# Fitting a minibinder to an RCK domain

How does a small protein hold on to a surface where oily side chains lie among charged ones? It has to cover leucines and phenylalanines while giving the neighbouring acids, bases and amides partners good enough to make up for lost water. That is the problem at this site on an RCK N-terminal domain-containing protein from Chloroflexota.

Target sequence: MRILIFGSYNIKLFSHVFDFDDHDVFLLLSKDEKSRYNNLIEKCESNFFNFSNFSDIDFSEFDKFDLFIVSSGNDSVNSLFIHRLDQIYPDHRKIVFIKDSQFAELQRDFGFNVVSSDEILRENIIDILGGLIDE

Starting 65-residue minibinder: SSSEKKEKRFKEFAKPLEEQAKKAENKEEFKKDVRLMLDRMLKHKLFQDPKLRKEVEEFKKKFLS

Backbone model:
Amino acid sequence: MRILIFGSYNIKLFSHVFDFDDHDVFLLLSKDEKSRYNNLIEKCESNFFNFSNFSDIDFSEFDKFDLFIVSSGNDSVNSLFIHRLDQIYPDHRKIVFIKDSQFAELQRDFGFNVVSSDEILRENIIDILGGLIDE
Amino acid sequence: SSSEKKEKRFKEFAKPLEEQAKKAENKEEFKKDVRLMLDRMLKHKLFQDPKLRKEVEEFKKKFLS
Repeated sequence: MRILIFGSYNIKLFSHVFDFDDHDVFLLLSKDEKSRYNNLIEKCESNFFNFSNFSDIDFSEFDKFDLFIVSSGNDSVNSLFIHRLDQIYPDHRKIVFIKDSQFAELQRDFGFNVVSSDEILRENIIDILGGLIDE
Repeated sequence: SSSEKKEKRFKEFAKPLEEQAKKAENKEEFKKDVRLMLDRMLKHKLFQDPKLRKEVEEFKKKFLS
């Protein structure tokens, strides 16, 4: 597959879900993310942006991708990116990471595939702590 | 109250957008993109709370106009 990953949040976890070498992985990273992931950046085609130039990102070049993974670690930036993608590529496969559970549900109601760390944590607390209290 | 918690959540959510609206090189295009996203979000049932809607509209006036 041809895969665009926007941001580096959870990127090491993605390398446990699929082998980056089995796909055409393109990394779109902020300038601040460059130094954290040098070894992964060397393995993948990458481009860097300054968030002050977010509007200059050329979304017209993205038609070729089969999957978009939107994971900058910032809920509003990720929401902006996925909504811009949806305007241009409504039928392309996309997943977005939204930490806040209420905003995650909102984005899911737009039809996006959404992963929320706060939802997962809440479910785990209810299951484990709730079980211990009921004992 | 739950309205106060929703307003706080929106303020935290919007803070990176506020910062970028001030320093983006192409500020008007950035503001247009954010307005379009927020206008879609305002149609959602989460934003039926009048205080939250007012907070979003104030953000748009202050930082996106």

The binder lays two helices and their adjoining loops across the target's hydrophobic Leu80, Phe103, Leu106 and Phe110, with Arg84, Asp86 and Asp109 among the charges nearby. All structures and changes in binding described here come from computation, not experiment. Each step makes substitutions in the current lead, the best design so far, and is ranked against it.

Step 1. K6R+E29A ranks better and becomes the current lead. In the binder's first helix, Arg6 packs against the target's Gln102, which lysine only grazed. In the second helix, Ala29 gives up most of glutamate's contact with the target's Ser55. Arginine's broader tip may help, as may shedding an acid near the target's Asp56, but the pair's contributions cannot be separated.

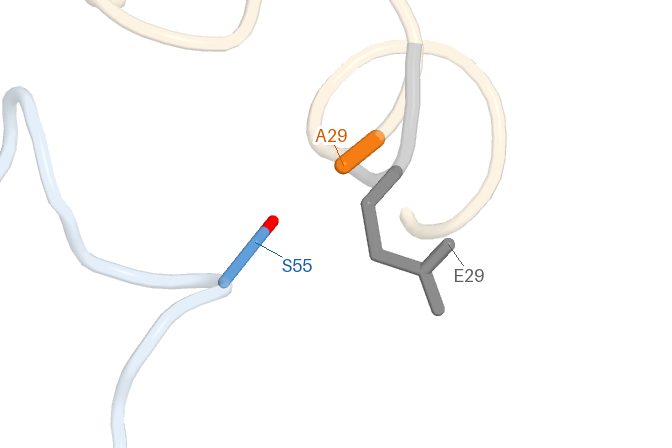
E29A beside the target's Ser55, with the old side chain in gray, the new one in orange and target residues in blue. Each close-up shows one of several predicted models, with close polar atoms joined by dashes; the discussion ignores those that don't recur across predictions.

Step 2. A24Y ranks worse and is dropped. In the loop between the binder's helices, tyrosine rests on the target's Ser52, which alanine hardly reached. However, backbone hydrogen bonds from binder Glu25 to Ser52 and from binder Phe30 to target Ser55 disappear. The large ring probably disturbs how the loop sits.

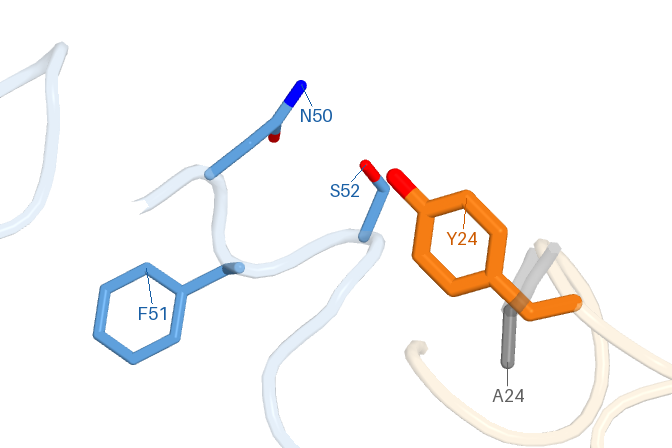
A24Y with the target's Asn50, Phe51 and Ser52.

Step 3. F47Y leaves the ranking about level, so the lead stands. In the loop after the binder's second helix, either ring packs against the target's Leu106. The added hydroxyl appears to find no partner.

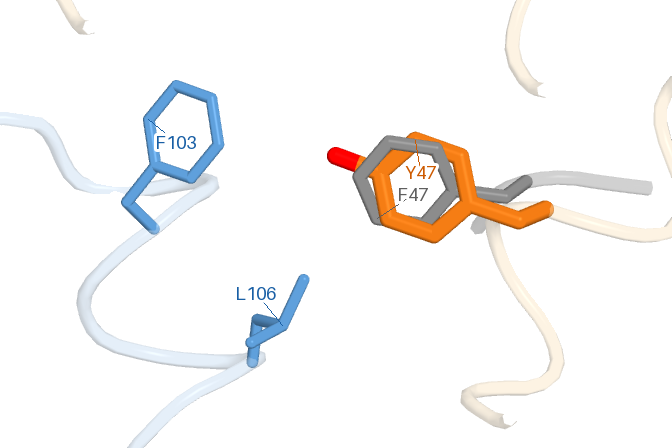
F47Y with the target's Phe103 and Leu106.

Step 4. F13A ranks better and is carried forward. In the first helix, phenylalanine lay against the target's Asp75, Ser76, Ser79 and Phe103, whereas alanine touches only Phe103. The binder shifts: its Arg6 gains a salt bridge to target Asp109, and its Arg9 trades a salt bridge with Asp100 for a hydrogen bond to Gln102. Despite its many contacts, the ring may have been propping the helix away from a better position.

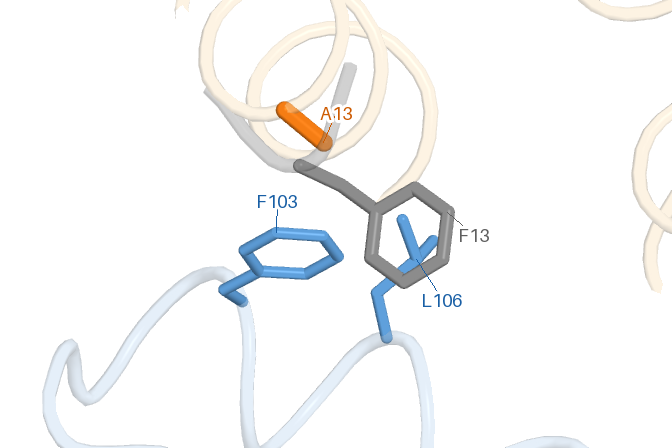
F13A with the target's Phe103 and Leu106, the old binder laid onto the new pose.

Step 5. With R40A, the design ranks far worse and is set aside. From the second helix, Arg40 formed a salt bridge with the target's Asp86 and hydrogen bonds with His83 and Gln87. Alanine merely brushes His83 and Phe110. This lone substitution suggests that arginine's reach, charge and hydrogen-bond donors suit this polar cluster particularly well.

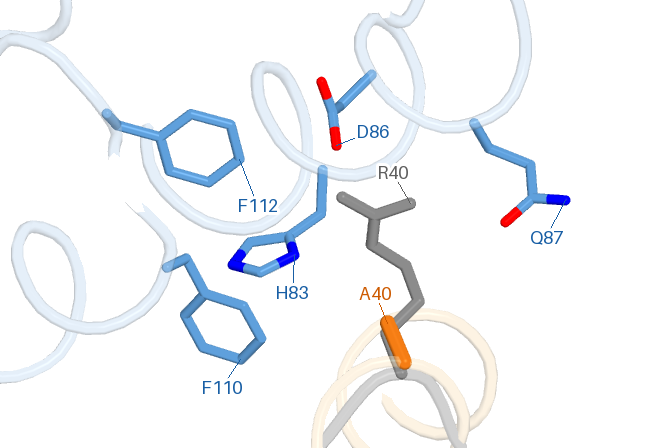
R40A with the target's His83, Asp86, Gln87, Phe110 and Phe112.

Step 6. K23L+L36K ranks far worse, and neither substitution is kept. The variant has no reliably predicted placement on the target. In the lead, Lys23 of the first helix only skims the target's Ser52, while Leu36 of the second packs against Arg84 and Gln87. Losing that packing and bringing a positive charge near Arg84 is a plausible cause, though K23L may contribute.

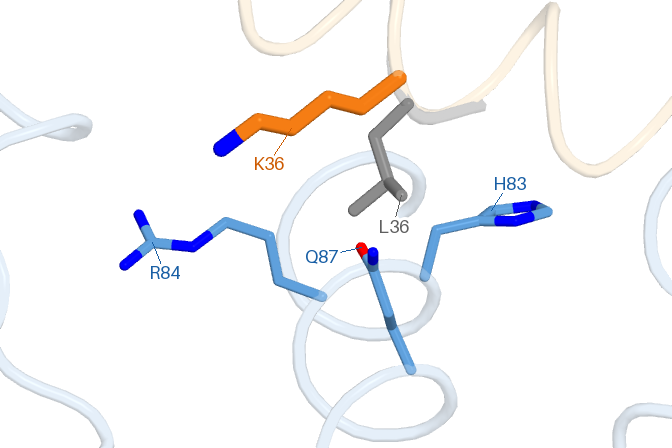
L36K with the target's His83, Arg84 and Gln87.

Step 7. The pair R9Q+A13F ranks far worse and is discarded. Binder Phe13 recovers its old contacts around the target's Ser76, the pose shifts, and binder Arg6 loses its salt bridge to Asp109. Gln9 scarcely meets the target, where arginine lay along Gln102, Glu105 and Leu106. This fits the idea that bulk at position 13 displaces the helix, although glutamine may share the blame.

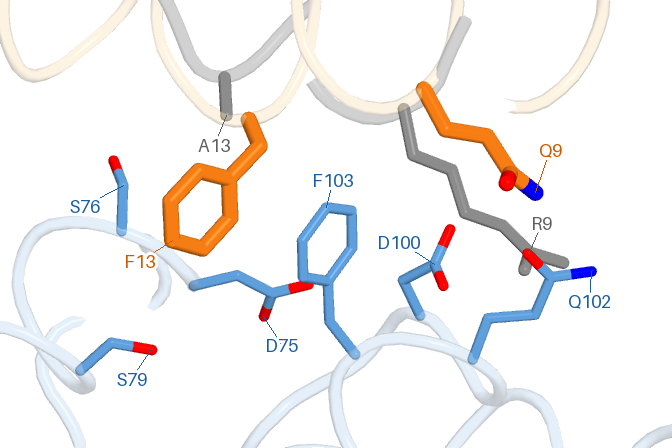
A13F and R9Q with the target's Asp75, Ser76, Ser79, Asp100, Gln102 and Phe103, the old binder laid onto the new pose.

Step 8. L46K+F47Y ranks better, giving a new current lead. Both loop residues now engage the target's Asp109: Lys46 adds a salt bridge where leucine only packed, and Tyr47 exchanges packing on Leu106 and Phe110 for a hydrogen bond to the acid. Binder Arg9 also pairs with Asp109. A carboxylate welcomes such positive charges and donors. Tyrosine alone made little difference in step 3, so the gain may depend on lysine, on the combination or on the pose adopted since.

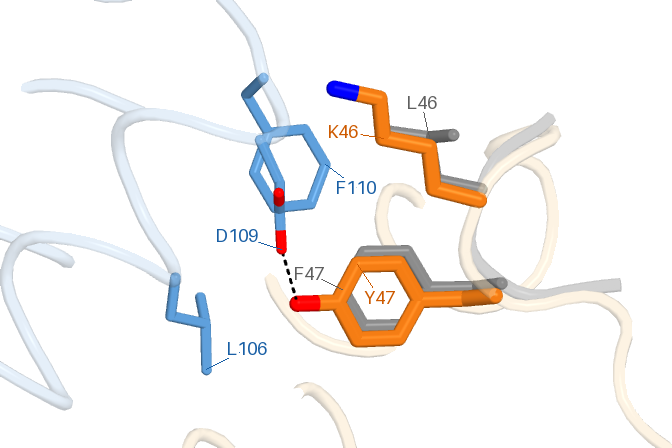
F47Y and L46K with the target's Leu106, Asp109 and Phe110.

Step 9. F10Q+L36M ranks far worse and goes no further. No dependable binding pose emerges. Phe10, in the first helix, had only a glancing contact with the target's Leu106, so it may matter more to the binder's own fold. Methionine replaces the leucine that lay on target Arg84 and Gln87. Being uncharged, it offers no repulsion to blame, but either substitution could be responsible.

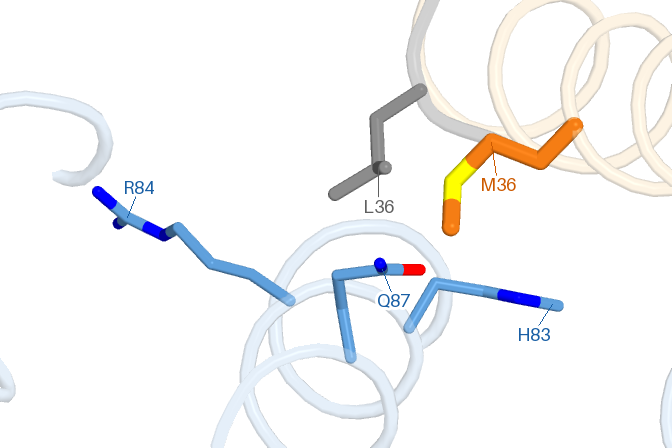
L36M with the target's His83, Arg84 and Gln87, the variant laid onto the earlier design's pose.

Step 10. After R6H+R9F, the design ranks far worse, and the lead is retained. Both binder arginines formed salt bridges with the target's Asp109. His6 manages a hydrogen bond to it, while Phe9 packs on Gln102, Phe103 and Leu106. The added hydrophobic contact apparently cannot make up for removing both charges.

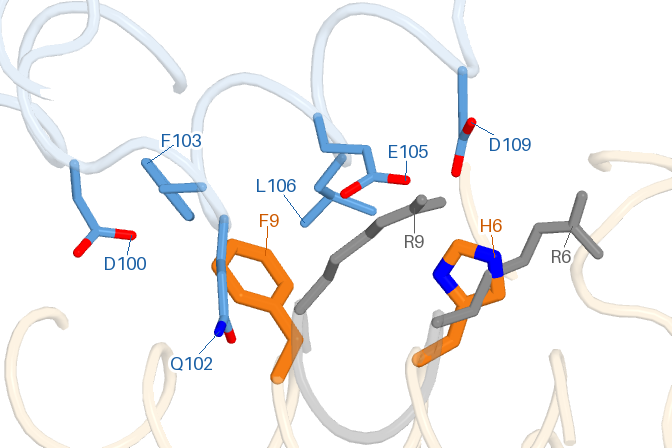
R9F and R6H with the target's Asp100, Gln102, Phe103, Glu105, Leu106 and Asp109.

Step 11. A24V ranks about the same and is not adopted. Valine makes faint contact with the target's Ser52 and Phe54, little more than alanine did. The binder's loop seems to tolerate modest extra bulk without profiting from it.

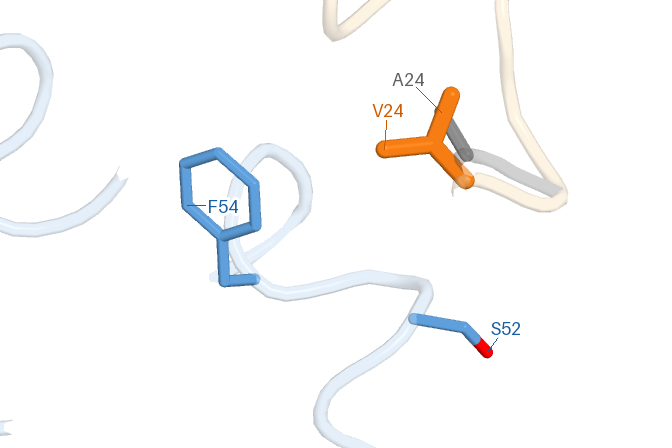
A24V with the target's Ser52 and Phe54.

Step 12. R9D+E12A also ranks about the same, leaving the lead in place. Binder Asp9 loses arginine's salt bridge to target Asp109, but hydrogen-bonds to Gln102 and still packs on Leu106. One turn along the helix, Ala12 removes a negative charge that sat close to the target's Asp100. These effects may cancel, or Arg9's bridge may be dispensable while other binder residues attend to Asp109.

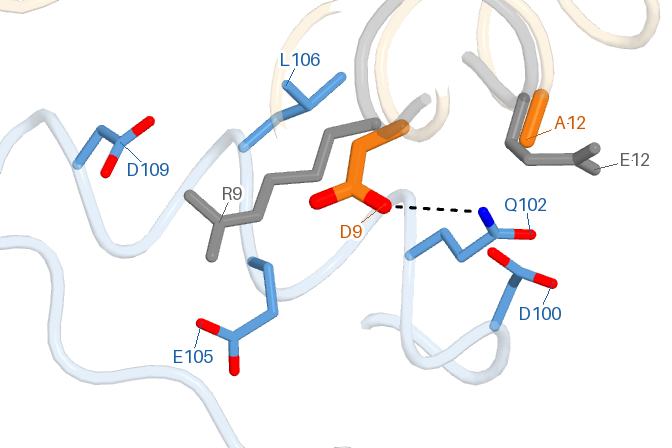
R9D and E12A with the target's Asp100, Gln102, Glu105, Leu106 and Asp109.

Step 13. F10K+K46L ranks far worse and is abandoned. The complex can no longer be modelled with confidence. Leucine cannot form Lys46's salt bridge to the target's Asp109, but earlier leads docked with leucine there. Suspicion therefore leans toward replacing the binder's hydrophobic Phe10 with a charge, which could unsettle its fold.

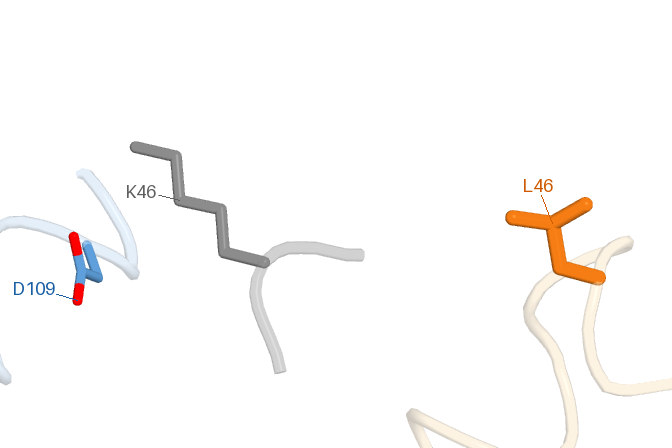
K46L with the target's Asp109, the variant laid onto the earlier design's pose.

Step 14. The F10Y+M41E variant ranks far worse and is not kept. Binder Tyr10, like phenylalanine, hardly touches the target's Leu106. In the second helix, Met41 covered both Leu106 and Phe110, but glutamate retains only Phe110, and binder Arg6 loses its bridge to Asp109. A carboxylate on this oily patch is probably costly, though the new hydroxyl at position 10 cannot be cleared.

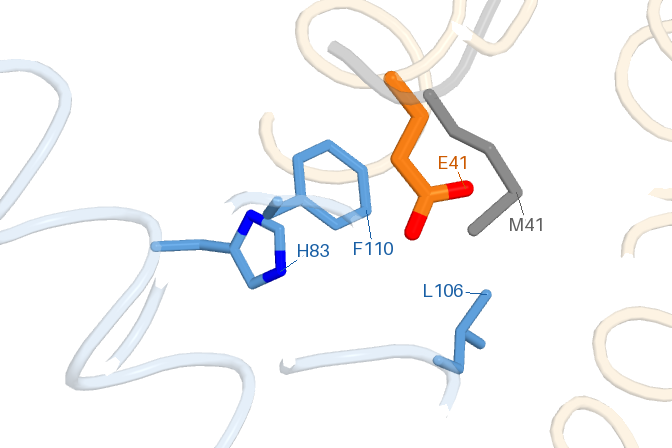
M41E with the target's His83, Leu106 and Phe110.

Step 15. R9I+K46L ranks roughly level with the current lead, which stays. Binder Ile9 still packs on the target's Gln102 and Leu106, and Leu46 on Asp109, but both salt bridges to that acid are gone. With binder Arg6 and Tyr47 still present, neither bridge seems essential. This also points toward F10K as the main trouble in step 13.

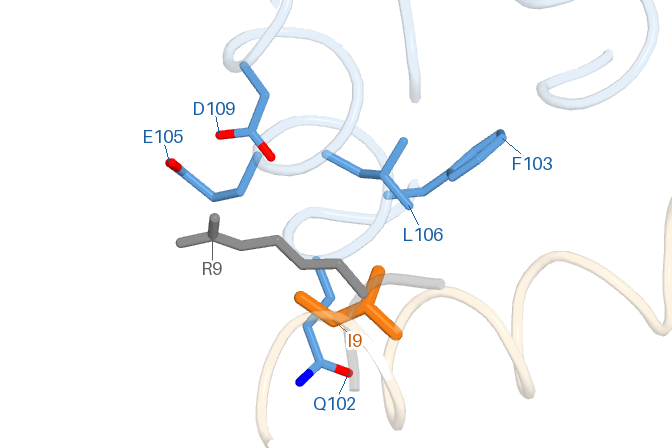
R9I with the target's Gln102, Phe103, Glu105, Leu106 and Asp109.

Step 16. R6H+R9V ranks far worse and is rejected. Neither new residue keeps a stable contact with the target, so both arginine bridges to Asp109 vanish, along with position 9's packing. Since position 9 has accepted other replacements, the loss of binder Arg6, shared with step 10, is a likely factor. It has not been tested alone.

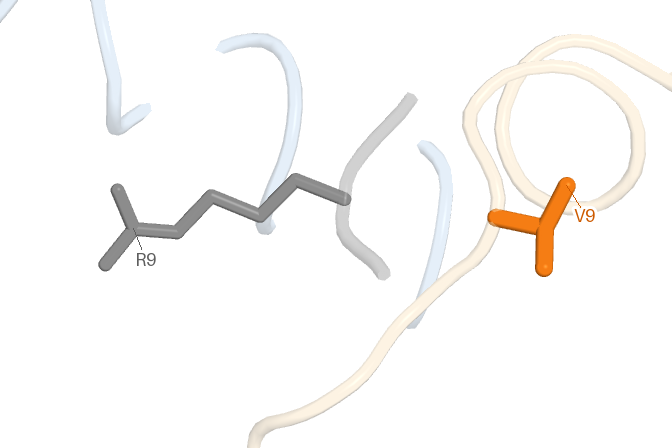
R9V with the old binder laid onto the new pose and no target residue near enough to draw.

Step 17. R9Q+A24E ranks far worse, so the lead is unchanged. Binder Gln9 packs only on the target's Gln102, giving up Glu105, Leu106 and Asp109. In the loop, Glu24 meets target Ser52, while binder Asn26 loses a backbone hydrogen bond to Asn53. The loop may be disturbed as it was with tyrosine, but glutamine at position 9 has also fared badly in both its pairings.

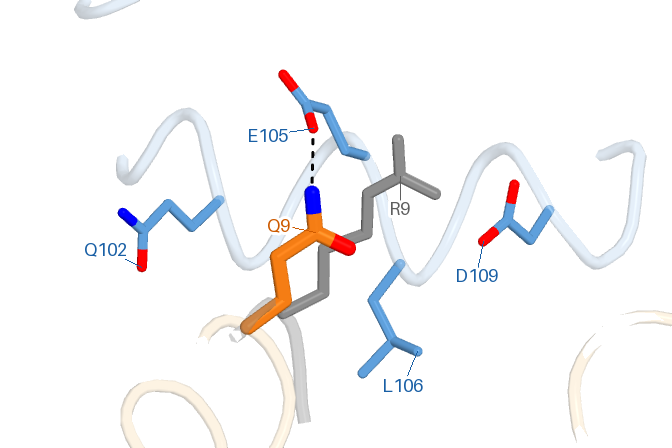
R9Q with the target's Gln102, Glu105, Leu106 and Asp109.

The best design overall is the lead from step 8, carrying K6R+F13A+E29A+L46K+F47Y. It ranks far better than the start, and its interface is predicted with confidence.

Final sequence: SSSEKREKRFKEAAKPLEEQAKKAENKEAFKKDVRLMLDRMLKHKKYQDPKLRKEVEEFKKKFLS

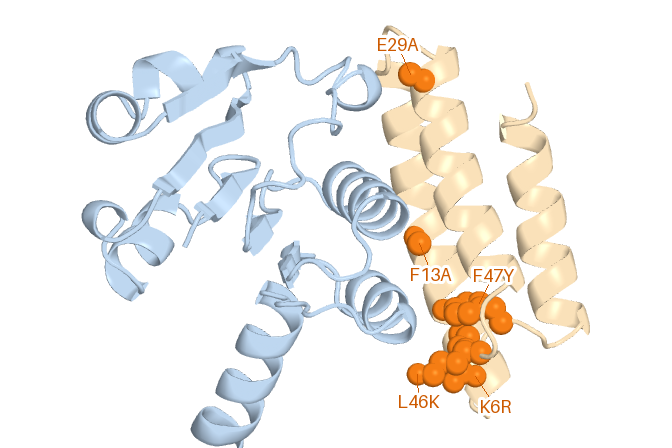
The final complex, with the target in pale blue, the binder in pale orange and side chains that differ from the start as orange spheres.

What does this target want from a binder? The predictions favor a hydrophobic centre with well-matched polar partners around it. Binder Leu17, Phe30, Val34 and Met37 cover the target's Leu80, and Asp33 pairs with Arg84, though none of these was varied. Met41 covers target Leu106 and Phe110. The clearest single-substitution evidence supports arginine at binder position 40, facing His83, Asp86 and Gln87, and a small side chain at 13, against Phe103.

Around the target's Asp109, the predictions favor positive charges and hydrogen-bond donors: binder Arg6, Arg9, Lys46 and Tyr47. Positions 9 and 46 have some latitude, and the tolerated residues at 9 all keep contact with both Gln102 and Leu106. Near target Ser52 and Asn53, alanine or valine at binder position 24 appears to leave room for the loop's backbone hydrogen bonds.

The changes to avoid are large rings at binder positions 13 and 24 and trimming Arg40 to alanine. On the less certain evidence of paired substitutions, the predictions also argue against an acid at 41, glutamine at 9, removing Arg6 and Arg9 together, and replacing Phe10 or Leu36.